Redesigning a minibinder against a plant CBBY-like protein

The target is a CBBY-like protein from green plants: MRRLPCRVACAASSASTLPAALLFDCDGVLVDTEKDGHRISFNETFQERELGVTWDVDLYGELLEIGGGKERMTAYFNKTGWPANAPSSDEERKQFVASLHKRKTELFMALIEKKLLPLRPGVAKLIDQALSQGVNVAVCSTSNEKAVSAIVSFLLGPERAEKMKIFAGDVVPRKKPDPAIYLLAASTLNVEPSRCVVVEDSAIGLAAAKAAGMNYTADEDFLNADAVFDCIGDPPEERFDLAFCGSLLEKQYVS

The starting binder has 65 residues: RIIIKPLPEPTPENMFEFLARVAEYLLKRLEDTDDEEEREKIMERLMEVLEQMQRAMERMEELNR

Predicted starting complex, target first:
């Protein structure tokens, strides 16, 4: 955790101490998408189809090592046995899993639209601080554009959504850990990447943020100002605010 | 867990190369997309990227002076 020595000492140029933009990942940052969204929707799908399968938090955490929803179900069924009402041929099983995944996606979208997926603590506060100060706010995610847009518009609300930029889905040729999505966001916002602060939850996303200024030579810019918290938080349990994000861009006052 | 990290600054050359790859990608998507609404969105993004490429090129010229 990083600390500032004194707020009064920074009054000389408050504009130079704020980020030009906050770049938020969606999953694990705005919402706990996997635990509170996808897991619930998979279980609703399994229940509708009477498969006798329930994925609790611990099991789902293990399954998350598999990177796709269809692959996740296939691996699980191969390991634990296919449901009695599932087909037996490989090709028909592939279609069966595709059908489950389609239904899970519908139920997941319904969960968002009904506002049953809670925002993580402090995210709305930090976004409101940024918007009120003229700091650009973007959401940068490799997830499906429709899902990310729904999270922003339904859970953060249309007023915030109108003032934010969304970079999601197939907008860049390469996904994280490639820095493409963060670089596109900074460029589209017409701000210097070095004035942007990324808010992430994952090693893959951190790698993308670190790579945003690199080429293959011995480039020196190994970001020296990381900070890690359990959440953003709301008062009185706030972990950090907009001013703290800005302070990470400065080295002038050894804090 | 939440991680806060400032972005590094890419060189103007790396930014230009990146934007060129994005433009190429969007052109390929345009070839593969039949839906008129989606095509319009891709075209708009492509025009934005081309403008961004122009800015990156101007920055490269400044630094080579």
């Amino acid at each position: 955790m990083r600390r500032l020595p004194c707020r009064v000492a920074c009054a000389a140029s408050s504009a130079s101490t704020l980020p030009a933009a906050l770049l938020f990942d969606c999953d694990g940052v705005l919402v706990d998408t996997e635990k509170d969204g996808h897991r619930i929707s998979f279980n609703e799908t399994f229940q509708e189809r009477e498969l006798g399968v329930t994925w609790d938090v611990d099991l789902y955490g293990e399954l998350l090592e598999i990177g796709g929803g269809k692959e996740r179900m296939t691996a699980y069924f191969n390991k634990t046995g296919w449901p009695a009402n599932a087909p037996s041929s490989d090709e028909e099983r592939k279609q069966f899993v595709a059908s489950l995944h389609k239904r899970k996606t519908e139920l997941f979208m319904a969960l968002i639209e009904k506002k049953l997926l809670p925002l993580r603590p402090g995210v709305a506060k930090l976004i409101d601080q940024a918007l009120s100060q003229g700091v650009n706010v973007a959401v940068c995610s490799t997830s499906n554009e429709k899902a990310v847009s729904a999270i922003v518009s339904f859970l953060l609300g249309p007023e915030r959504a109108e003032k934010m930029k969304i970079f999601a889905g197939d907008v860049v040729p390469r996904k994280k850990p490639d820095p493409a999505i963060y670089l596109l966001a900074a460029s589209t916002l017409n701000v210097e990447p070095s004035r942007c602060v990324v808010v992430e939850d994952s090693a893959i996303g951190l790698a993308a943020a670190k790579a945003a200024g690199m080429n293959y030579t011995a480039d020196e810019d190994f970001l020296n100002a990381d900070a890690v918290f359990d959440c953003i938080g709301d008062p009185p349990e706030e972990r950090f605010d907009l001013a703290f994000c800005g302070s990470l861009l400065e080295k002038q006052y050894v804090s | 867990r939440i991680i806060i990290k400032p972005l590094p600054e890419p060189t103007p050359e790396n930014m230009f190369e990146f934007l060129a790859r994005v433009a190429e990608y969007l052109l390929k998507r345009l070839e593969d997309t039949d839906d008129e609404e989606e095509r319009e969105k891709i075209m708009e993004r492509l025009m934005e990227v081309l403008e961004q490429m122009q800015r990156a090129m101007e920055r490269m010229e400044e630094l080579n002076r």

The binder's N-terminal strand forms backbone hydrogen bonds with target V198 and E200 on one side and A227 and F229 on the other. A loop then leads to two helices. The first lies against target D170, P173 and the helix around L183, while the second reaches target S187, T188 and E145. All structures and binding outcomes here come from computational prediction, not measurement. Each candidate is built from and compared with the best design so far, called the reference.

The first candidate, P6V in the strand, is predicted to be beneficial and becomes the reference. Valine keeps proline's contacts with target L248 and L249, reaches S194 and Q252, and adds a backbone hydrogen bond to D226. Proline lacks a backbone NH, so valine probably suits strand pairing better.

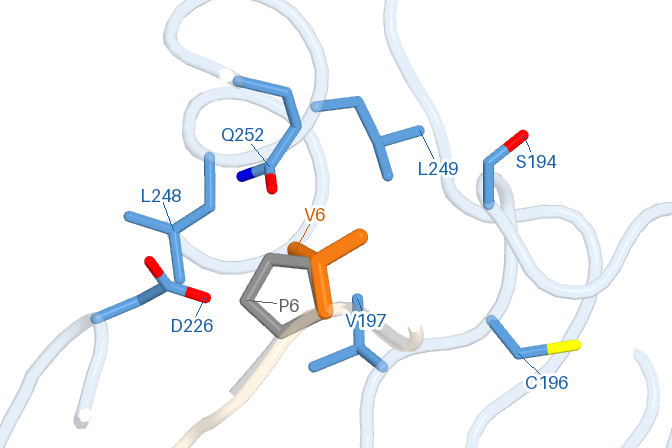
P6V near target D226, L248 and L249, with the old side chain gray, the new one orange and target residues blue. Throughout, dashed lines are the polar contacts of just the one model drawn; a bond that most other predictions lack is treated as absent in the text.

With L7Q in the loop, predicted affinity falls. Glutamine retains the backbone bond to target C196 but loses leucine's contacts with V198 and A209, suggesting that a polar amide fits this largely hydrophobic patch poorly.

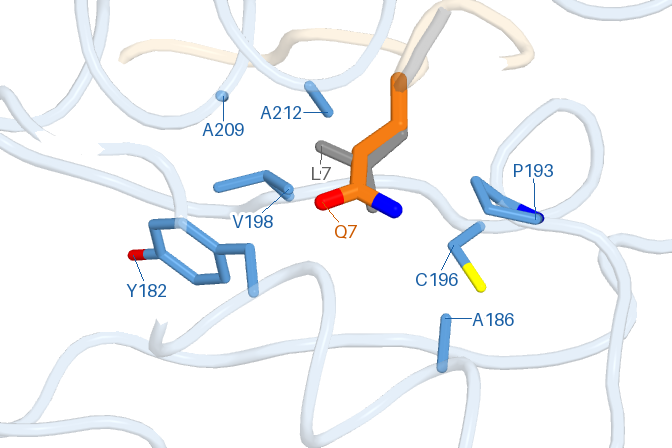
L7Q among target Y182, P193, V198 and A209.

The candidate carrying R55K in the second helix is predicted to bind more weakly. Arginine hydrogen-bonds to the backbone of target S187 and rests against N190, whereas lysine only grazes N190. Since charge is conserved, arginine's reach and bonding geometry probably matter.

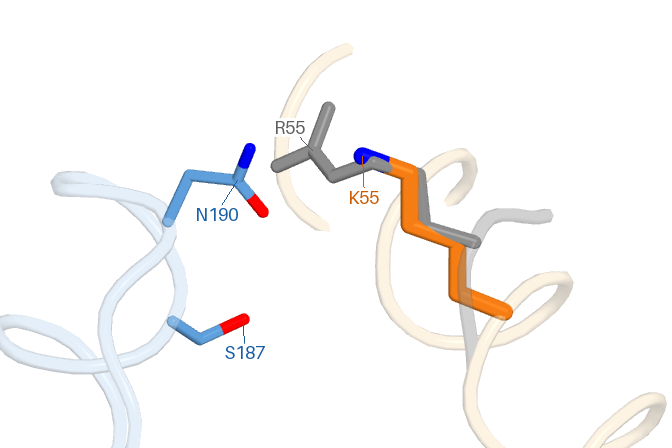
R55K beside target S187 and N190.

Y25K in the first helix is predicted to be strongly deleterious. Lysine forms a salt bridge with target D170 but gives up tyrosine's hydrogen bond to that residue's backbone and its contact with P173. The charge pair apparently cannot substitute for the ring and its hydroxyl.

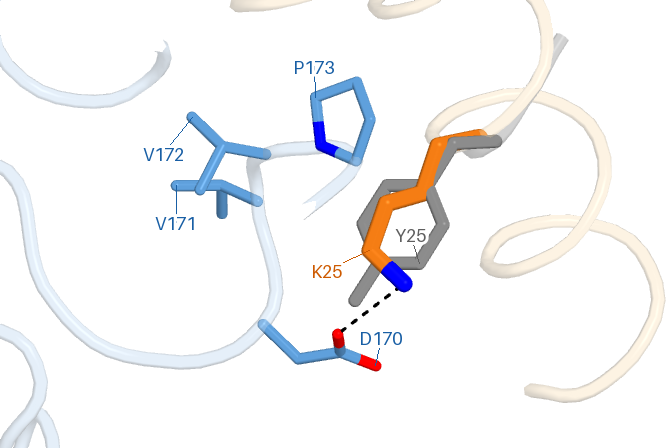
Y25K against the target loop from D170 to P173.

Predicted affinity rises with K5A in the strand, and the replacement is kept. Alanine preserves the backbone bond to target V198 while shedding lysine's other contacts, including a salt bridge with D226. Binder V6 gains a backbone hydrogen bond to target K210, so removing the long, charged side chain may let the strand settle better.

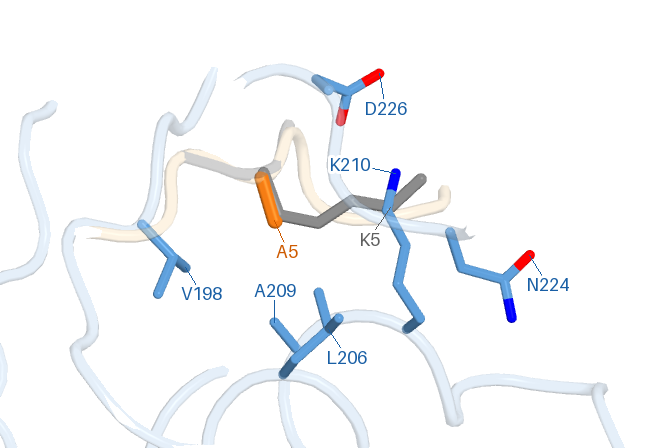
K5A near target V198, K210 and D226.

R29L in the first helix lowers predicted affinity sharply. Arginine donates a hydrogen bond to the backbone of target D170. Leucine's side chain cannot do so and hardly reaches that residue, which likely explains the loss.

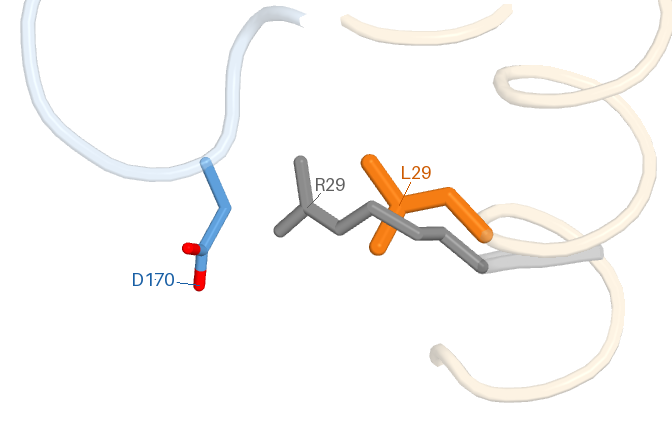
R29L beside target D170.

P10V in the loop is predicted to be beneficial and joins the reference. Valine stays against target P193 but leaves L183, while binder M15 gains contact with target S187. Binder E9 also no longer sits close to the like charge of target E192, so the benefit may come indirectly from a shift in the loop.

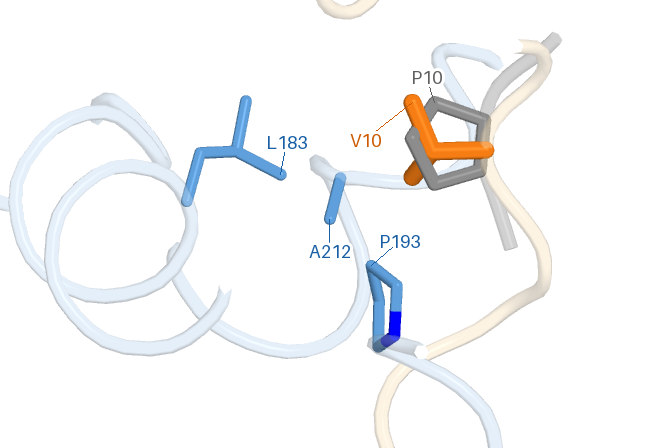
P10V near target L183, P193 and A212.

R59K in the second helix is predicted to be neutral and is not kept. The hydrogen bond to target N190 disappears, but the salt bridge with E192 survives. Positive charge seems sufficient here.

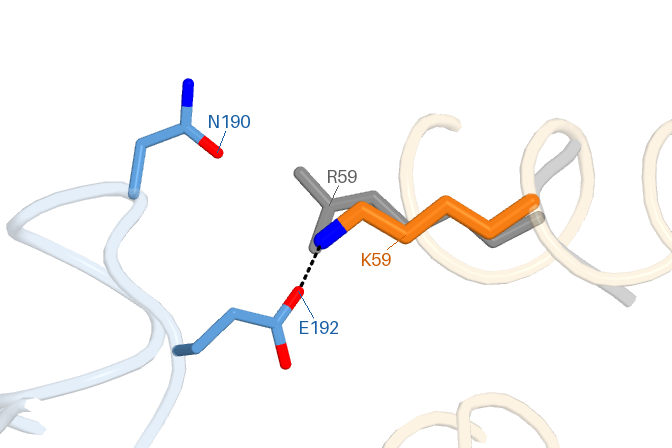
R59K beside target N190 and E192.

I4L in the strand leaves predicted affinity about the same, so the reference stands. Leucine keeps isoleucine's backbone bonds and hydrophobic neighbours and adds target V197 and F244. Touching more residues does not necessarily improve a design.

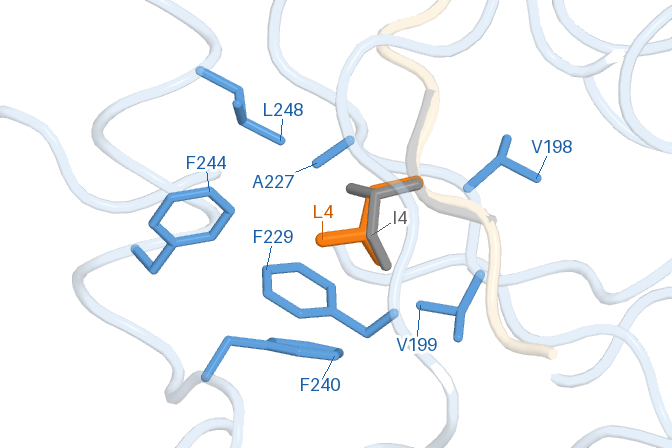
I4L among target V199, F229, F240 and F244.

With V22A in the first helix, the candidate is predicted to bind much more weakly. Valine only brushes target V171 and P173, and alanine still brushes P173, so direct contacts explain little. Binder Y25 loses its bond to target D170 and binder F18 changes partners, hinting that valine helps position the helix.

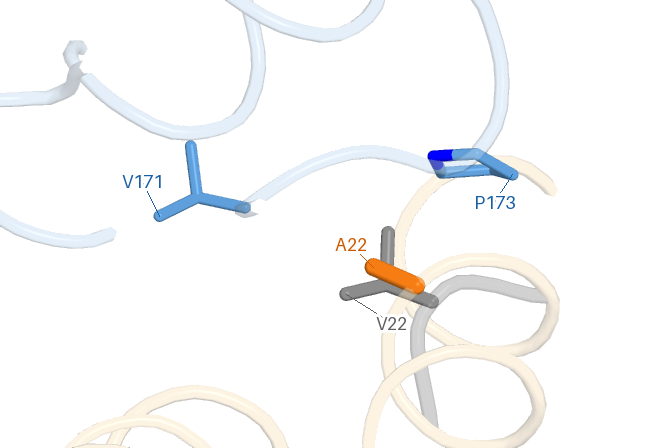
V22A near target V171 and P173.

Together, I3R, A5D, Y25I and R55T are predicted to be strongly deleterious. Binder R3 loses contact with target L206 and F222, and binder D5 pairs with target K210 but approaches the negative D226. Binder I25 and T55 lack their predecessors' hydrogen bonds to the target backbone. Any of these could contribute, and their effects cannot be separated.

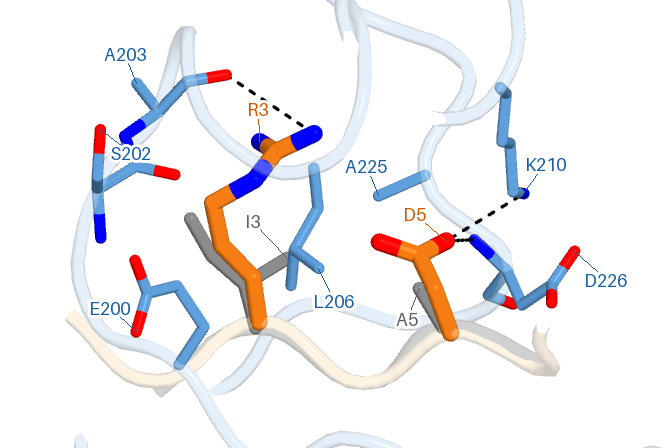
I3R and A5D near target E200, L206, K210 and D226.

R1P at the N-terminus makes no appreciable difference to predicted affinity and is set aside. Both residues touch target F222, suggesting that arginine's charge adds little.

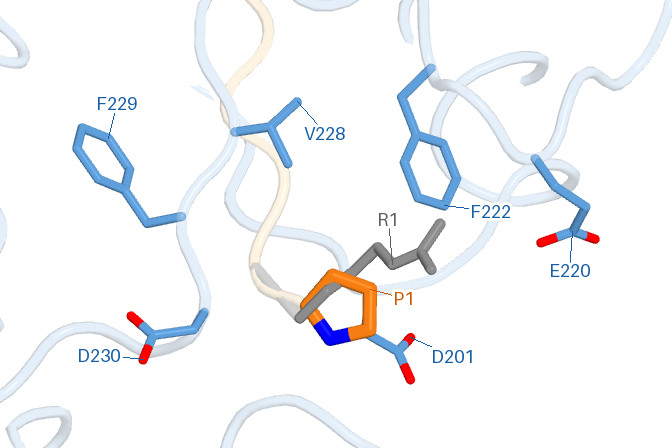
R1P near target F222 and V228.

Predicted affinity falls steeply with M15F in the first helix. Phenylalanine keeps the contact with target S187 and adds L183, but binder Y25 and Q52 lose hydrogen bonds to target V172 and T188, respectively. The rigid ring may disturb how the helices sit.

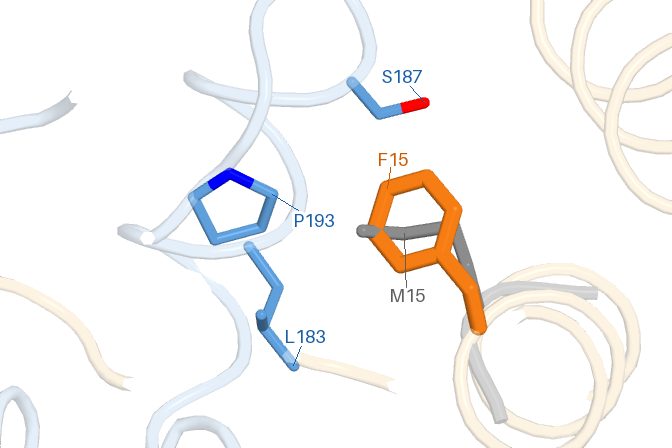
M15F beside target L183, S187 and P193.

L19S, also in the first helix, is predicted to weaken binding greatly. Leucine makes only marginal contact with target S187, and serine has no consistent partner. That small difference does not explain the result, though leucine may support the binder's own helical fold.

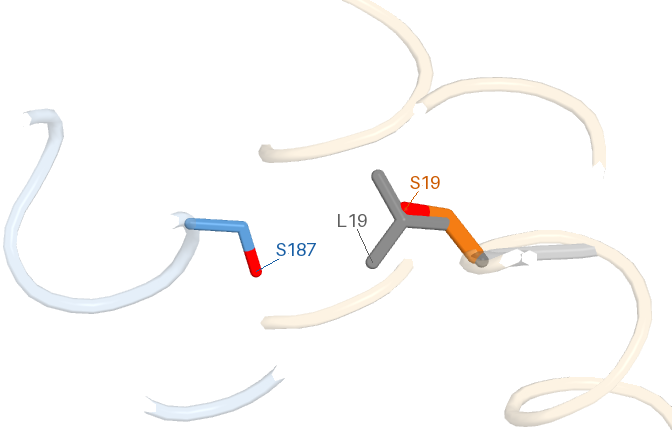
L19S near target S187.

The neighbouring replacement F18N is predicted to be neutral and is not adopted. Asparagine still meets target A180 and L183 but loses L184, and binder Y25 loses its hydrogen bonds to the target backbone. The ring at position 18 seems dispensable, and those bonds alone may not account for the value of Y25.

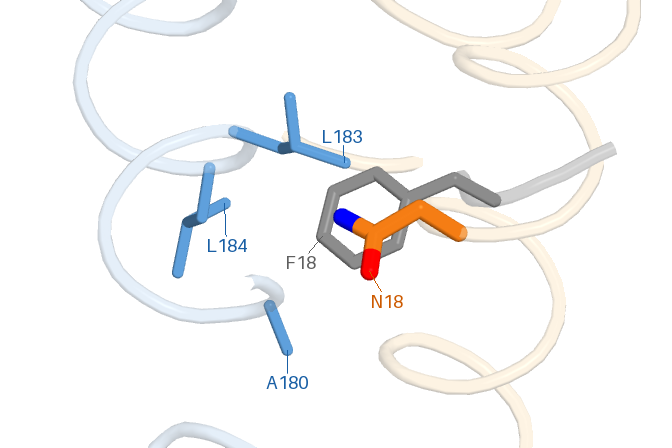
F18N against target A180, L183 and L184.

The candidate combining I3Y, I4L, L7M and Q52A is predicted to bind more tightly and becomes the reference. Binder Y3 trades target F222 for A225 and V228, and binder L4 adds target V197 and F244. Methionine at position 7, unlike glutamine earlier, holds on to target V198, and it also reaches L183. Binder A52 gives up hydrogen bonds to target S187 and T188. Better hydrophobic fit is a plausible cause, but no single replacement can be credited, and I4L alone is predicted to be neutral.

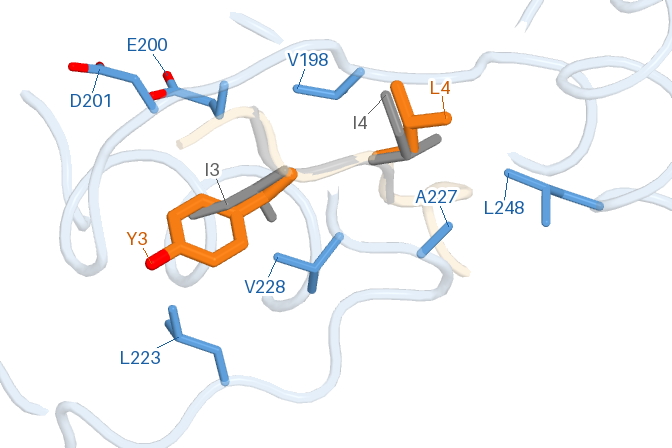
I4L and I3Y near target E200, A227, V228 and L248.

With A5V in the strand, predicted affinity is essentially unchanged, so alanine stays. Valine adds contacts with target L206, A209 and A225, but binder Y3 loses target L206 and binder V6 loses its bond to target K210. The gains and losses may cancel.

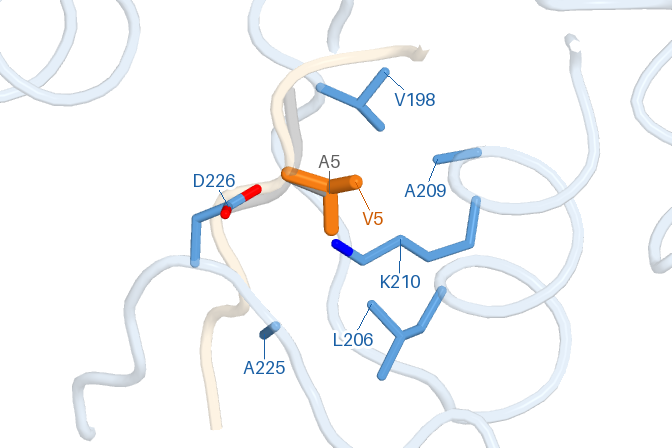
A5V among target L206, A209, K210 and A225.

The best design carries I3Y, I4L, K5A, P6V, L7M, P10V and Q52A. It is predicted to bind far more tightly than the start, with a confidently modelled interface. Its sequence is: RIYLAVMPEVTPENMFEFLARVAEYLLKRLEDTDDEEEREKIMERLMEVLEAMQRAMERMEELNR

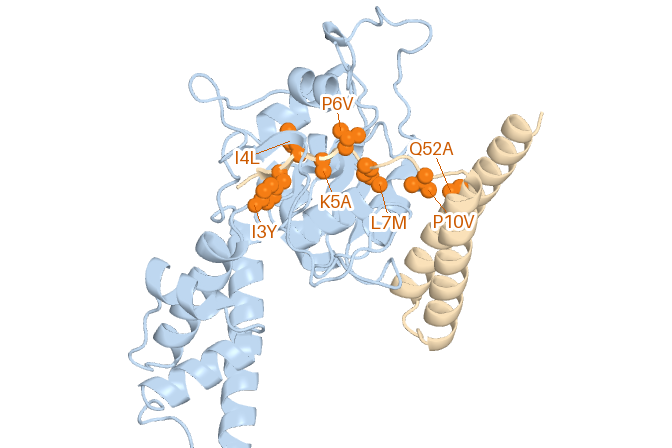
The final complex, with the target pale blue, the binder pale orange and side chains that differ from the start as orange spheres.

Against this target, the predictions favor a binder whose residues 2 to 7 form backbone hydrogen bonds with the target's strands and present mostly hydrophobic side chains. That means isoleucine or leucine at position 4, a small uncharged residue at 5, valine over proline at 6 and at loop position 10, and leucine or methionine over glutamine at 7. Isoleucine at 2 is never varied, and tyrosine at 3 is supported only in combination.

On the binder's helices, the predictions favor Y25 and R29 against the target's D170 loop, arginine at 55 beside target S187 and N190, and either arginine or lysine at 59 near target E192. They also favor keeping binder M15, L19 and V22 despite their modest contacts. The replacements to avoid are those that put a bulky ring at 15, shrink 19 or 22, or remove the tyrosine at 25 or the arginines at 29 and 55.